The target was flagellar basal body rod protein.

Target sequence: MSISGILNTATSGMLAQQVRVSNVASNIANADTPGYRRLNTDLSADGAGVTATTARSTQEPVTPDVSNVDPLQEMTEMIGAHQAFAANAKVFEAGADMWDMLMSIKRD

Starting minibinder sequence: MESRKEILKEKIKEIEKKIEEAEKADTPMSKGLVKFLKAELKVLEAILNKNDPEIIDKFLDML

Backbone model:
């Protein structure tokens, strides 16, 4: 894994977690919307990085006047996304520091 | 519970401050952080707008 590969992987991870949180926001905002089916966030490997895919749930709400959103599960998603974003940001910073060190050595 | 709701409002203010600070920097990393923090802000605002004490209490217990 090259330094540029590390930076690209971390960037894809941060973007994926932003998508994940955005879907959580939409789900919670529509938890009381009749017939609303939650937005699922599927994370998949894409080369060295990760891709987030948004898909409407195929599961029907229990009744047509409720949604199939569980706010507790959405909150768990937000916490996981926050932690994953922070982890990817730390990897990005480490890659950027290695890049700065390399460029310093090459100049001298 | 009024105090739990106020704690959530304080966390919203904390995120708003982090957004303001991140917007002062002009780097690709800070721009990505701003987008992520704005998404988190929308989640907290959605929870506050539901105005359900049980949901707010459970959320704060998870943090």
């Amino acid at each position: 894994m090259s330094i540029s590969g590390i930076l690209n992987t971390a960037t894809s991870g941060m973007l994926a977690q932003q998508v994940r949180v955005s879907n959580v926001a939409s789900n919670i905002a529509n938890a009381d919307t009749p017939g609303y089916r939650r937005l699922n966030t599927d994370l998949s490997a894409d080369g060295a990085g990760v891709t987030a895919t948004t898909a409407r749930s195929t599961q029907e709400p229990v009744t047509p006047d409720v949604s199939n959103v569980d706010p507790l599960q959405e909150m768990t998603e937000m916490i996981g996304a926050h932690q994953a974003f922070a982890a990817n940001a730390k990897v990005f910073e480490a890659g950027a520091d290695m890049w700065d060190m390399l460029m310093s050595i090459k100049r001298d | 519970m009024e105090s739990r709701k106020e704690i959530l409002k304080e966390k919203i203010k904390e995120i708003e401050k982090k957004i303001e600070e991140a917007e002062k920097a002009d780097t690709p990393m800070s721009k990505g952080l701003v987008k992520f923090l704005k998404a988190e802000l929308k989640v907290l605002e959605a929870i506050l707008n539901k105005n359900d004490p049980e949901i707010i209490d459970k959320f704060l217990d998870m943090l």

All structures and binding effects were computed, not measured, and may be mistaken.

## Candidate 1

With binder Lys35 to Pro and Lys50 to Ile, the interface was predicted to bind better. Pro35 kept the packing against target Gln18, while Ile50 traded a salt bridge with target Asp32 for nonpolar contact with Pro71. Binder Pro28 and Met29 also gained contacts with target Phe92 and Glu93, respectively. The salt bridge thus appeared dispensable, and both substitutions entered the running best.

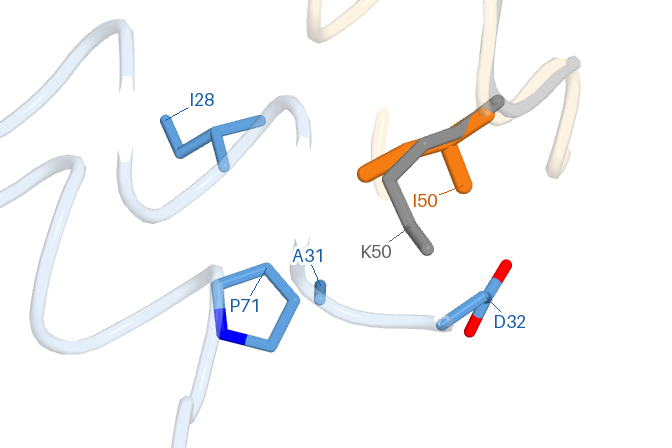
Binder Lys50 to Ile near target Ile28, Asp32 and Pro71, with the old side chain gray, the new one orange and target residues blue. Throughout, dashed lines are the polar contacts of just the one model drawn; the description keeps to bonds found in a majority of the models.

## Candidate 2

Predicted binding with Ala39 to Ser and Met62 to Gln worsened. Ser39 stayed against target Val21, touched Ser22 and hydrogen-bonded to Gln18. In the binder's third helix, Met62 had lain across target Met75, Thr76 and Ile79, but the polar Gln reached only Ile79. The lost packing may have outweighed the new hydrogen bond.

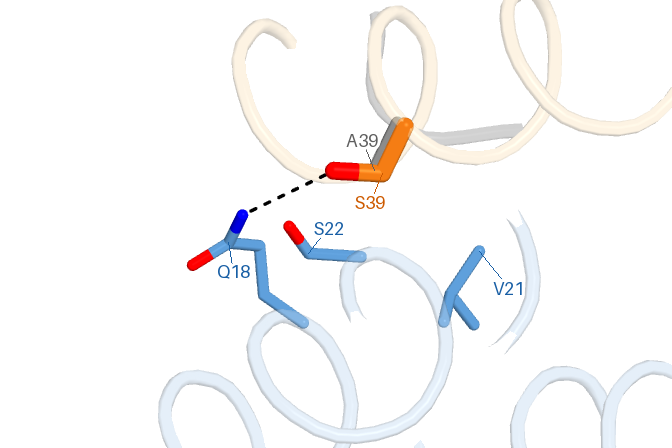
Binder Ala39 to Ser beside target Gln18, Val21 and Ser22.

## Candidate 3

Phe36 to Tyr with Ala46 to Glu was predicted to be highly unfavorable for binding, and the binder shifted on the target. Phe36 had nestled among target Gln17, Gln18, Val21, Ala81, His82 and Phe85, of which Tyr retained only Phe85. Ala46 had fitted against target Ile28 and Ala29, whereas Glu merely grazed Ala25. Either larger, more polar side chain could have disturbed a close fit.

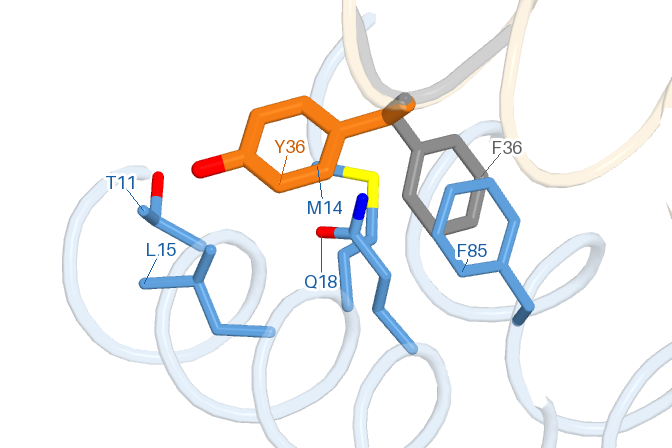
Binder Phe36 to Tyr near target Thr11, Met14, Leu15, Gln18 and Phe85, with the old binder laid onto the new pose.

## Candidate 4

The variant carrying Pro28 to Lys and Phe36 to His was expected to bind far worse. It could not be placed reliably on the target, so its contacts were unknown. Pro28 had rested on target Phe92, and the smaller, more polar His may have been a poor replacement for the extensively packed Phe36.

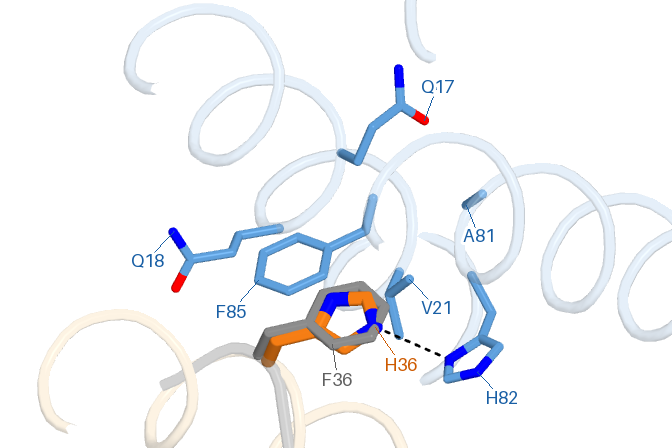
Binder Phe36 to His with target Gln17, Gln18, Val21, Ala81, His82 and Phe85.

## Candidate 5

With Met29 to Leu and Lys42 to Asp, modelled binding worsened sharply, and again no dependable complex emerged. Met29 had packed against target Met14, Ala89, Phe92 and Glu93, while Lys42 had only brushed target Ala25. Branching at position 29 or the charge reversal at 42 might have been responsible.

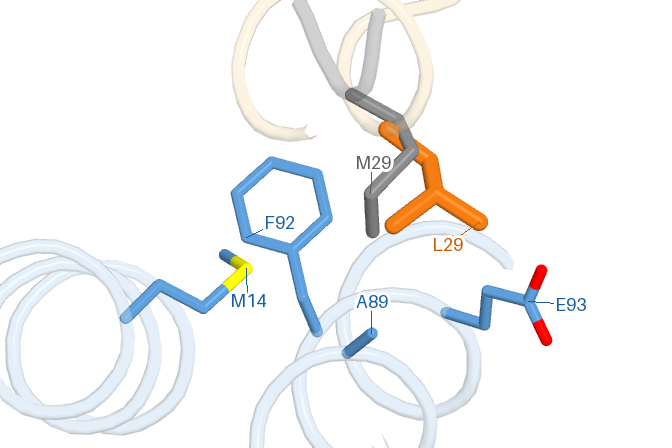
Binder Met29 to Leu with target Met14, Ala89, Phe92 and Glu93.

## Candidate 6

Leu33 to Gln with Met62 to Ala was strongly unfavorable for predicted binding. Gln33 preserved the contact with target Phe85, but Ala62 left Met75 and Thr76 and scarcely reached Ile79. Binder Pro28 also lost target Phe92. Removal of the long nonpolar Met side chain seemed the likelier cause.

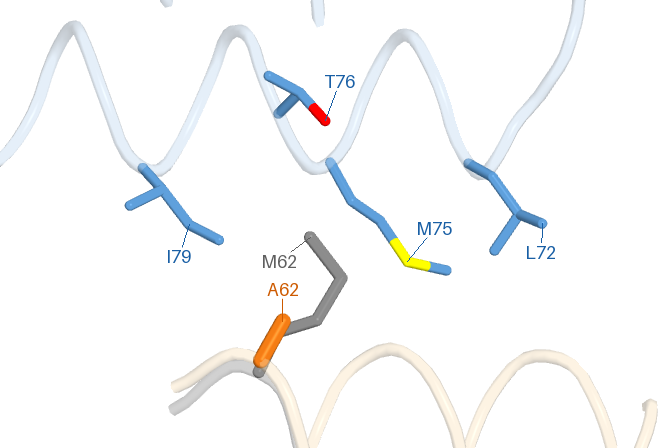
Binder Met62 to Ala beside target Leu72, Met75, Thr76 and Ile79.

## Candidate 7

For the Gly32 to Phe and Asp52 to Asn variant, the interface was computed to bind better. Gly32, in the binder's second helix, had hardly touched target Met14 and Phe85, whereas the new ring packed against Thr11, Met14, Leu15 and Phe92. Loop position 52 made no steady target contact in either form, so filling this largely nonpolar patch probably explained the gain. Both substitutions were carried forward.

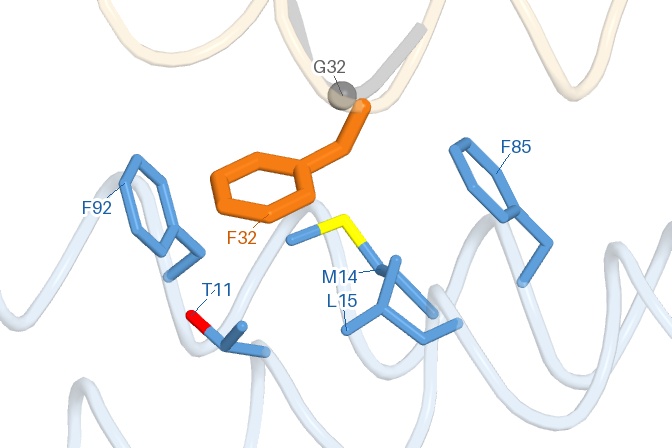
Binder Gly32 to Phe among target Thr11, Met14, Leu15, Phe85 and Phe92.

## Candidate 8

Predicted binding with Ala46 to Asn, Glu54 to Arg and Met62 to Ala fell steeply, with no reliable placement of the binder. Glu54 had made no steady target contact. Suspicion therefore fell on the enlarged side chain facing target Ile28 and Ala29, and on the shortened one facing Met75, Thr76 and Ile79.

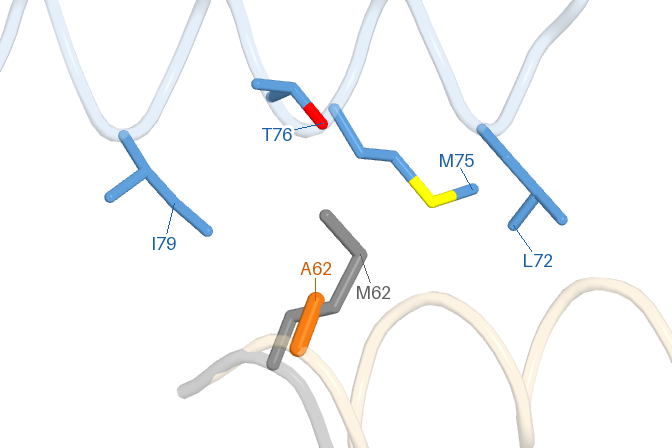
Binder Met62 to Ala near target Leu72, Met75, Thr76 and Ile79, with the variant laid onto the earlier design's pose.

## Candidate 9

Phe32 to Met with Lys58 to Phe was predicted to be very unfavorable. Met32 kept target Thr11, Met14 and Phe92 but lost Leu15, and Phe58 touched target Leu72 as Lys had. Binder Glu40 lost its packing on target His82, and binder Met62 left Met75 and Thr76. A flexible chain may have filled the patch at position 32 less well than a ring, although Phe58 could also have unsettled the third helix.

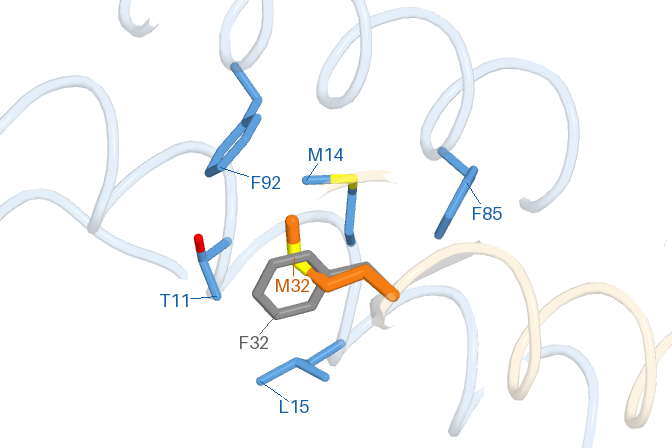
Binder Phe32 to Met among target Thr11, Met14, Leu15, Phe85 and Phe92.

## Candidate 10

With Lys11 to His, Leu44 to Phe and Ile55 to Leu, the interface was predicted to bind better. Position 11 had no steady target contact before or after. Phe44 packed against target Met78 and Leu55 against Pro71, Leu72 and Met75, where the old side chains had made only glancing contact. Binder Ala39 gained target Ser22, while Phe36 lost target Ala81 and Met62 lost Thr76 and Ile79. Closer nonpolar packing plausibly outweighed these losses, and all three substitutions joined the running best.

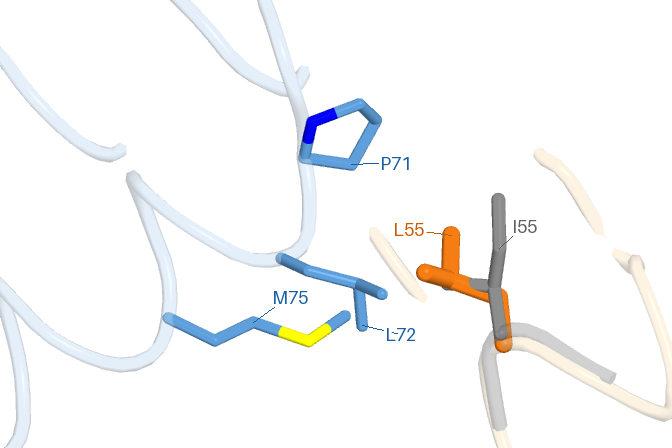
Binder Ile55 to Leu against target Pro71, Leu72 and Met75.

## Candidate 11

Modelled binding with Met29 to Leu, Ala46 to Asn and Met62 to Ala worsened greatly. Leu29 retained all the partners of Met. Asn46 hydrogen-bonded to the backbone of target Ala25 but lost Ile28, and Ala62 lost target Met75. Thinner nonpolar packing at these two sites may have contributed.

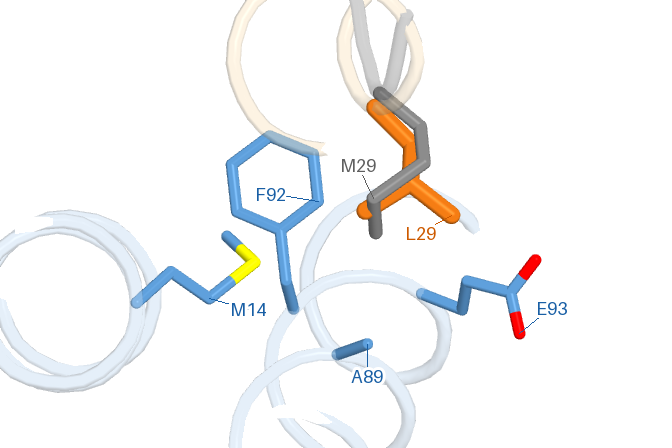
Binder Met29 to Leu against target Met14, Ala89, Phe92 and Glu93.

## Candidate 12

Glu16 to Lys with Ala46 to Asn was highly unfavorable for computed binding. Position 16, in the binder's first helix, had no steady target contact in either form. Asn46 lost target Ile28 and Ala29 without finding a stable replacement, making it the more probable cause.

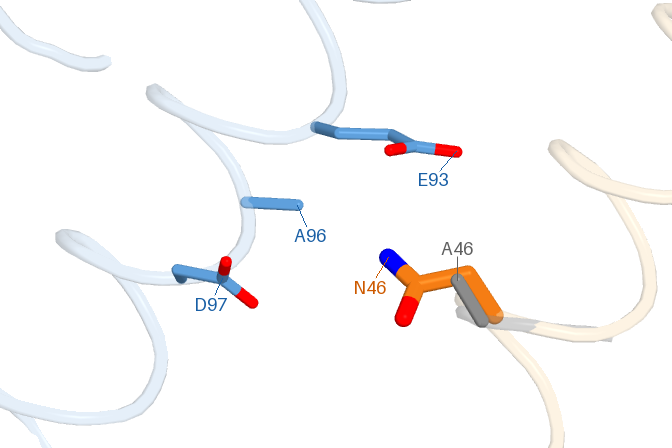
Binder Ala46 to Asn near target Glu93, Ala96 and Asp97, with the old binder laid onto the new pose.

## Candidate 13

The Leu8 to Ile and Ala46 to Asn variant was predicted to bind far worse. Position 8 stayed clear of the target. Here Asn46 kept target Ile28 and Ala29 and hydrogen-bonded to the Ala25 backbone, but binder Glu40, Leu55 and Phe59 lost packing on target His82, Met75 and Met78, respectively. Together with the earlier Asn and Glu variants, this suggested that a larger polar residue at 46 was hard to accommodate without disturbing the interface.

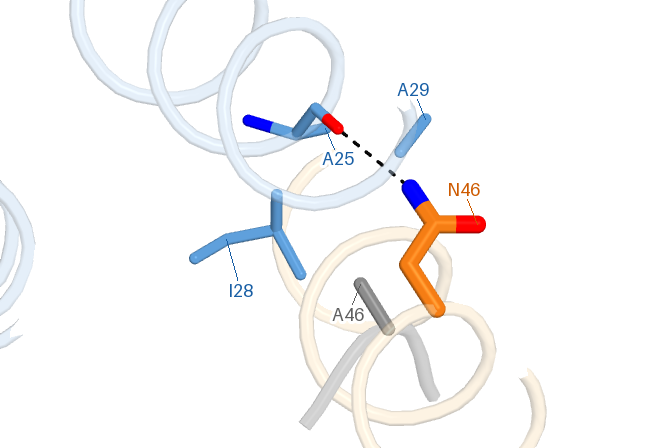
Binder Ala46 to Asn beside target Ala25, Ile28 and Ala29.

## Candidate 14

Predicted binding with Leu33 to Glu and Glu54 to Arg held roughly level, and the running best was unchanged. Glu33 largely withdrew from target Phe85, and position 54 still had no steady contact. Binder Phe36 regained target Ala81, and Met62 regained Thr76. Position 33 thus seemed tolerant of polarity, which pointed further toward Ala62 as the problem in candidate 6.

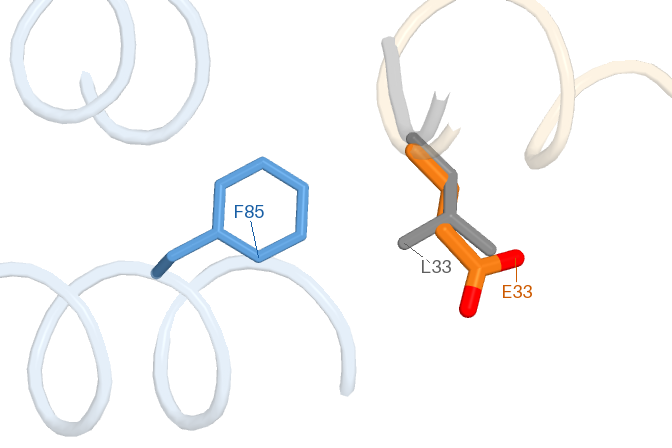
Binder Leu33 to Glu beside target Phe85.

## Candidate 15

Lys58 to Ile with Met62 to Ala was expected to be strongly unfavorable for binding. Ile58 kept target Leu72 and added Pro71, and Ala62 still touched Met75. However, binder Pro35, Ala39 and Glu40 lost packing on target Gln18, Ser22 and His82, respectively. The local contacts did not explain the decline, though it matched the other Ala62 variants.

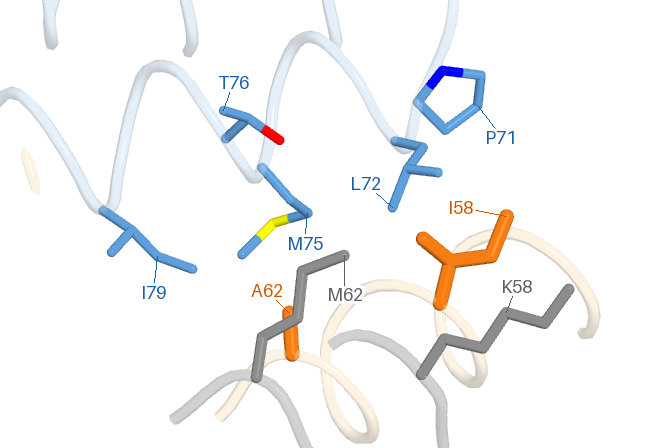
Binder Met62 to Ala and Lys58 to Ile with target Pro71, Leu72, Met75, Thr76 and Ile79.

## Candidate 16

With Met29 to Leu, Val34 to Ile and Asp61 to Leu, the modelled interface bound much worse. Leu29 again kept the partners of Met, and positions 34 and 61 made no steady target contact. Binder Leu55 and Phe59 gained target Ile28, while Pro35, Phe36 and Ala39 lost target Gln18, His82 and Ser22, respectively. The cause was unclear, but every Leu29 variant had fared poorly.

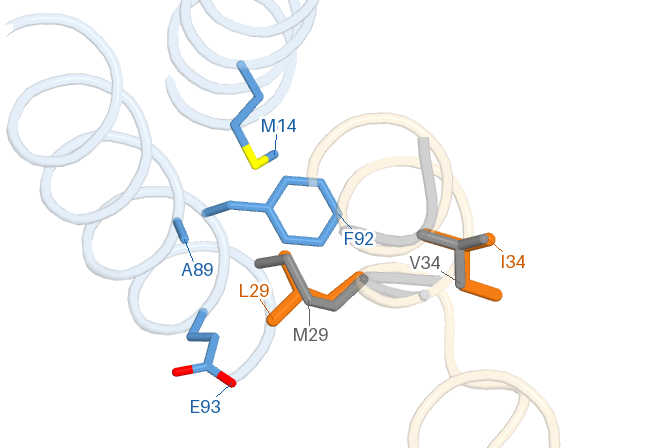
Binder Met29 to Leu and Val34 to Ile, shown with target Met14, Ala89, Phe92 and Glu93.

## Candidate 17

Predicted binding with Pro28 to Tyr, Phe36 to Tyr and Phe59 to Met worsened sharply. Tyr28 kept target Phe92, and Met59 kept Met75 and Met78. Tyr36 retained most partners of Phe but replaced packing on target His82 with a hydrogen bond to its backbone. Binder Pro35 and Glu40 lost packing on target Gln18 and His82. As in candidate 3, the added hydroxyl may have fitted poorly, but its effect was not isolated.

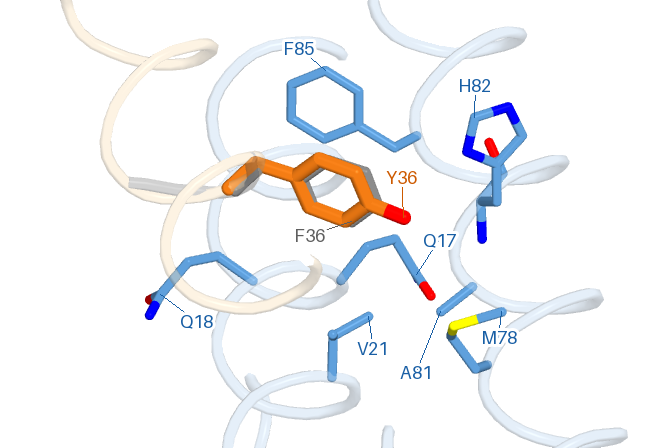
Binder Phe36 to Tyr among target Gln17, Gln18, Val21, Met78, Ala81, His82 and Phe85.

## Overall result

Candidate 10 was the best design, with a confidently modelled interface and far better predicted binding than the start. It carried His11, Phe32, Pro35, Phe44, Ile50, Asn52 and Leu55.

Final sequence: MESRKEILKEHIKEIEKKIEEAEKADTPMSKFLVPFLKAELKVFEAILNINNPELIDKFLDML

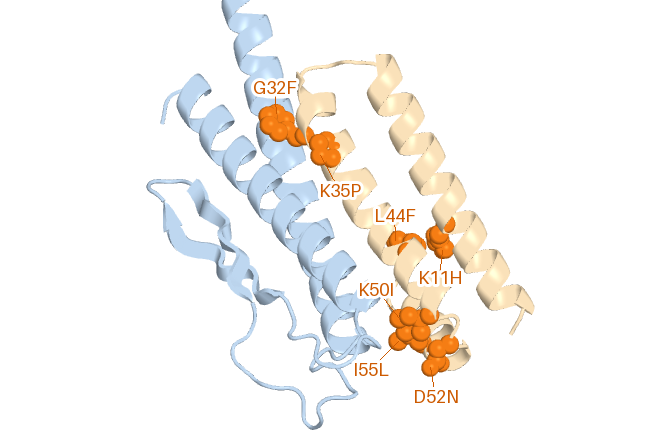
The final complex, with the target pale blue, the binder pale orange and side chains that differ from the start as orange spheres.

The predictions favored close nonpolar packing along the binder's second and third helices, although substitutions always came in groups, so individual preferences were inferred. At one end, they favored Met29 and an aromatic Phe32 over target Met14 and Phe92, and centrally Phe36 among target Gln17, Gln18, Val21, His82 and Phe85. Further along, they favored a small Ala46 against target Ile28 and Ala29, with bulky nonpolar Phe44, Leu55 and Met62 covering target Pro71, Leu72, Met75 and Met78. Binder Val43, Ile47 and Phe59 completed this surface, and Glu40 hydrogen-bonded to target His82.

The predictions argued against larger polar residues at binder position 46, Tyr or His at 36, Ala or Gln at 62 and, less clearly, Leu at 29 and Met at 32. Positions 33 and 54 appeared tolerant, and the salt bridge to target Asp32 was expendable. No variant with a new hydrogen bond improved predicted binding, whereas every improvement added nonpolar contact.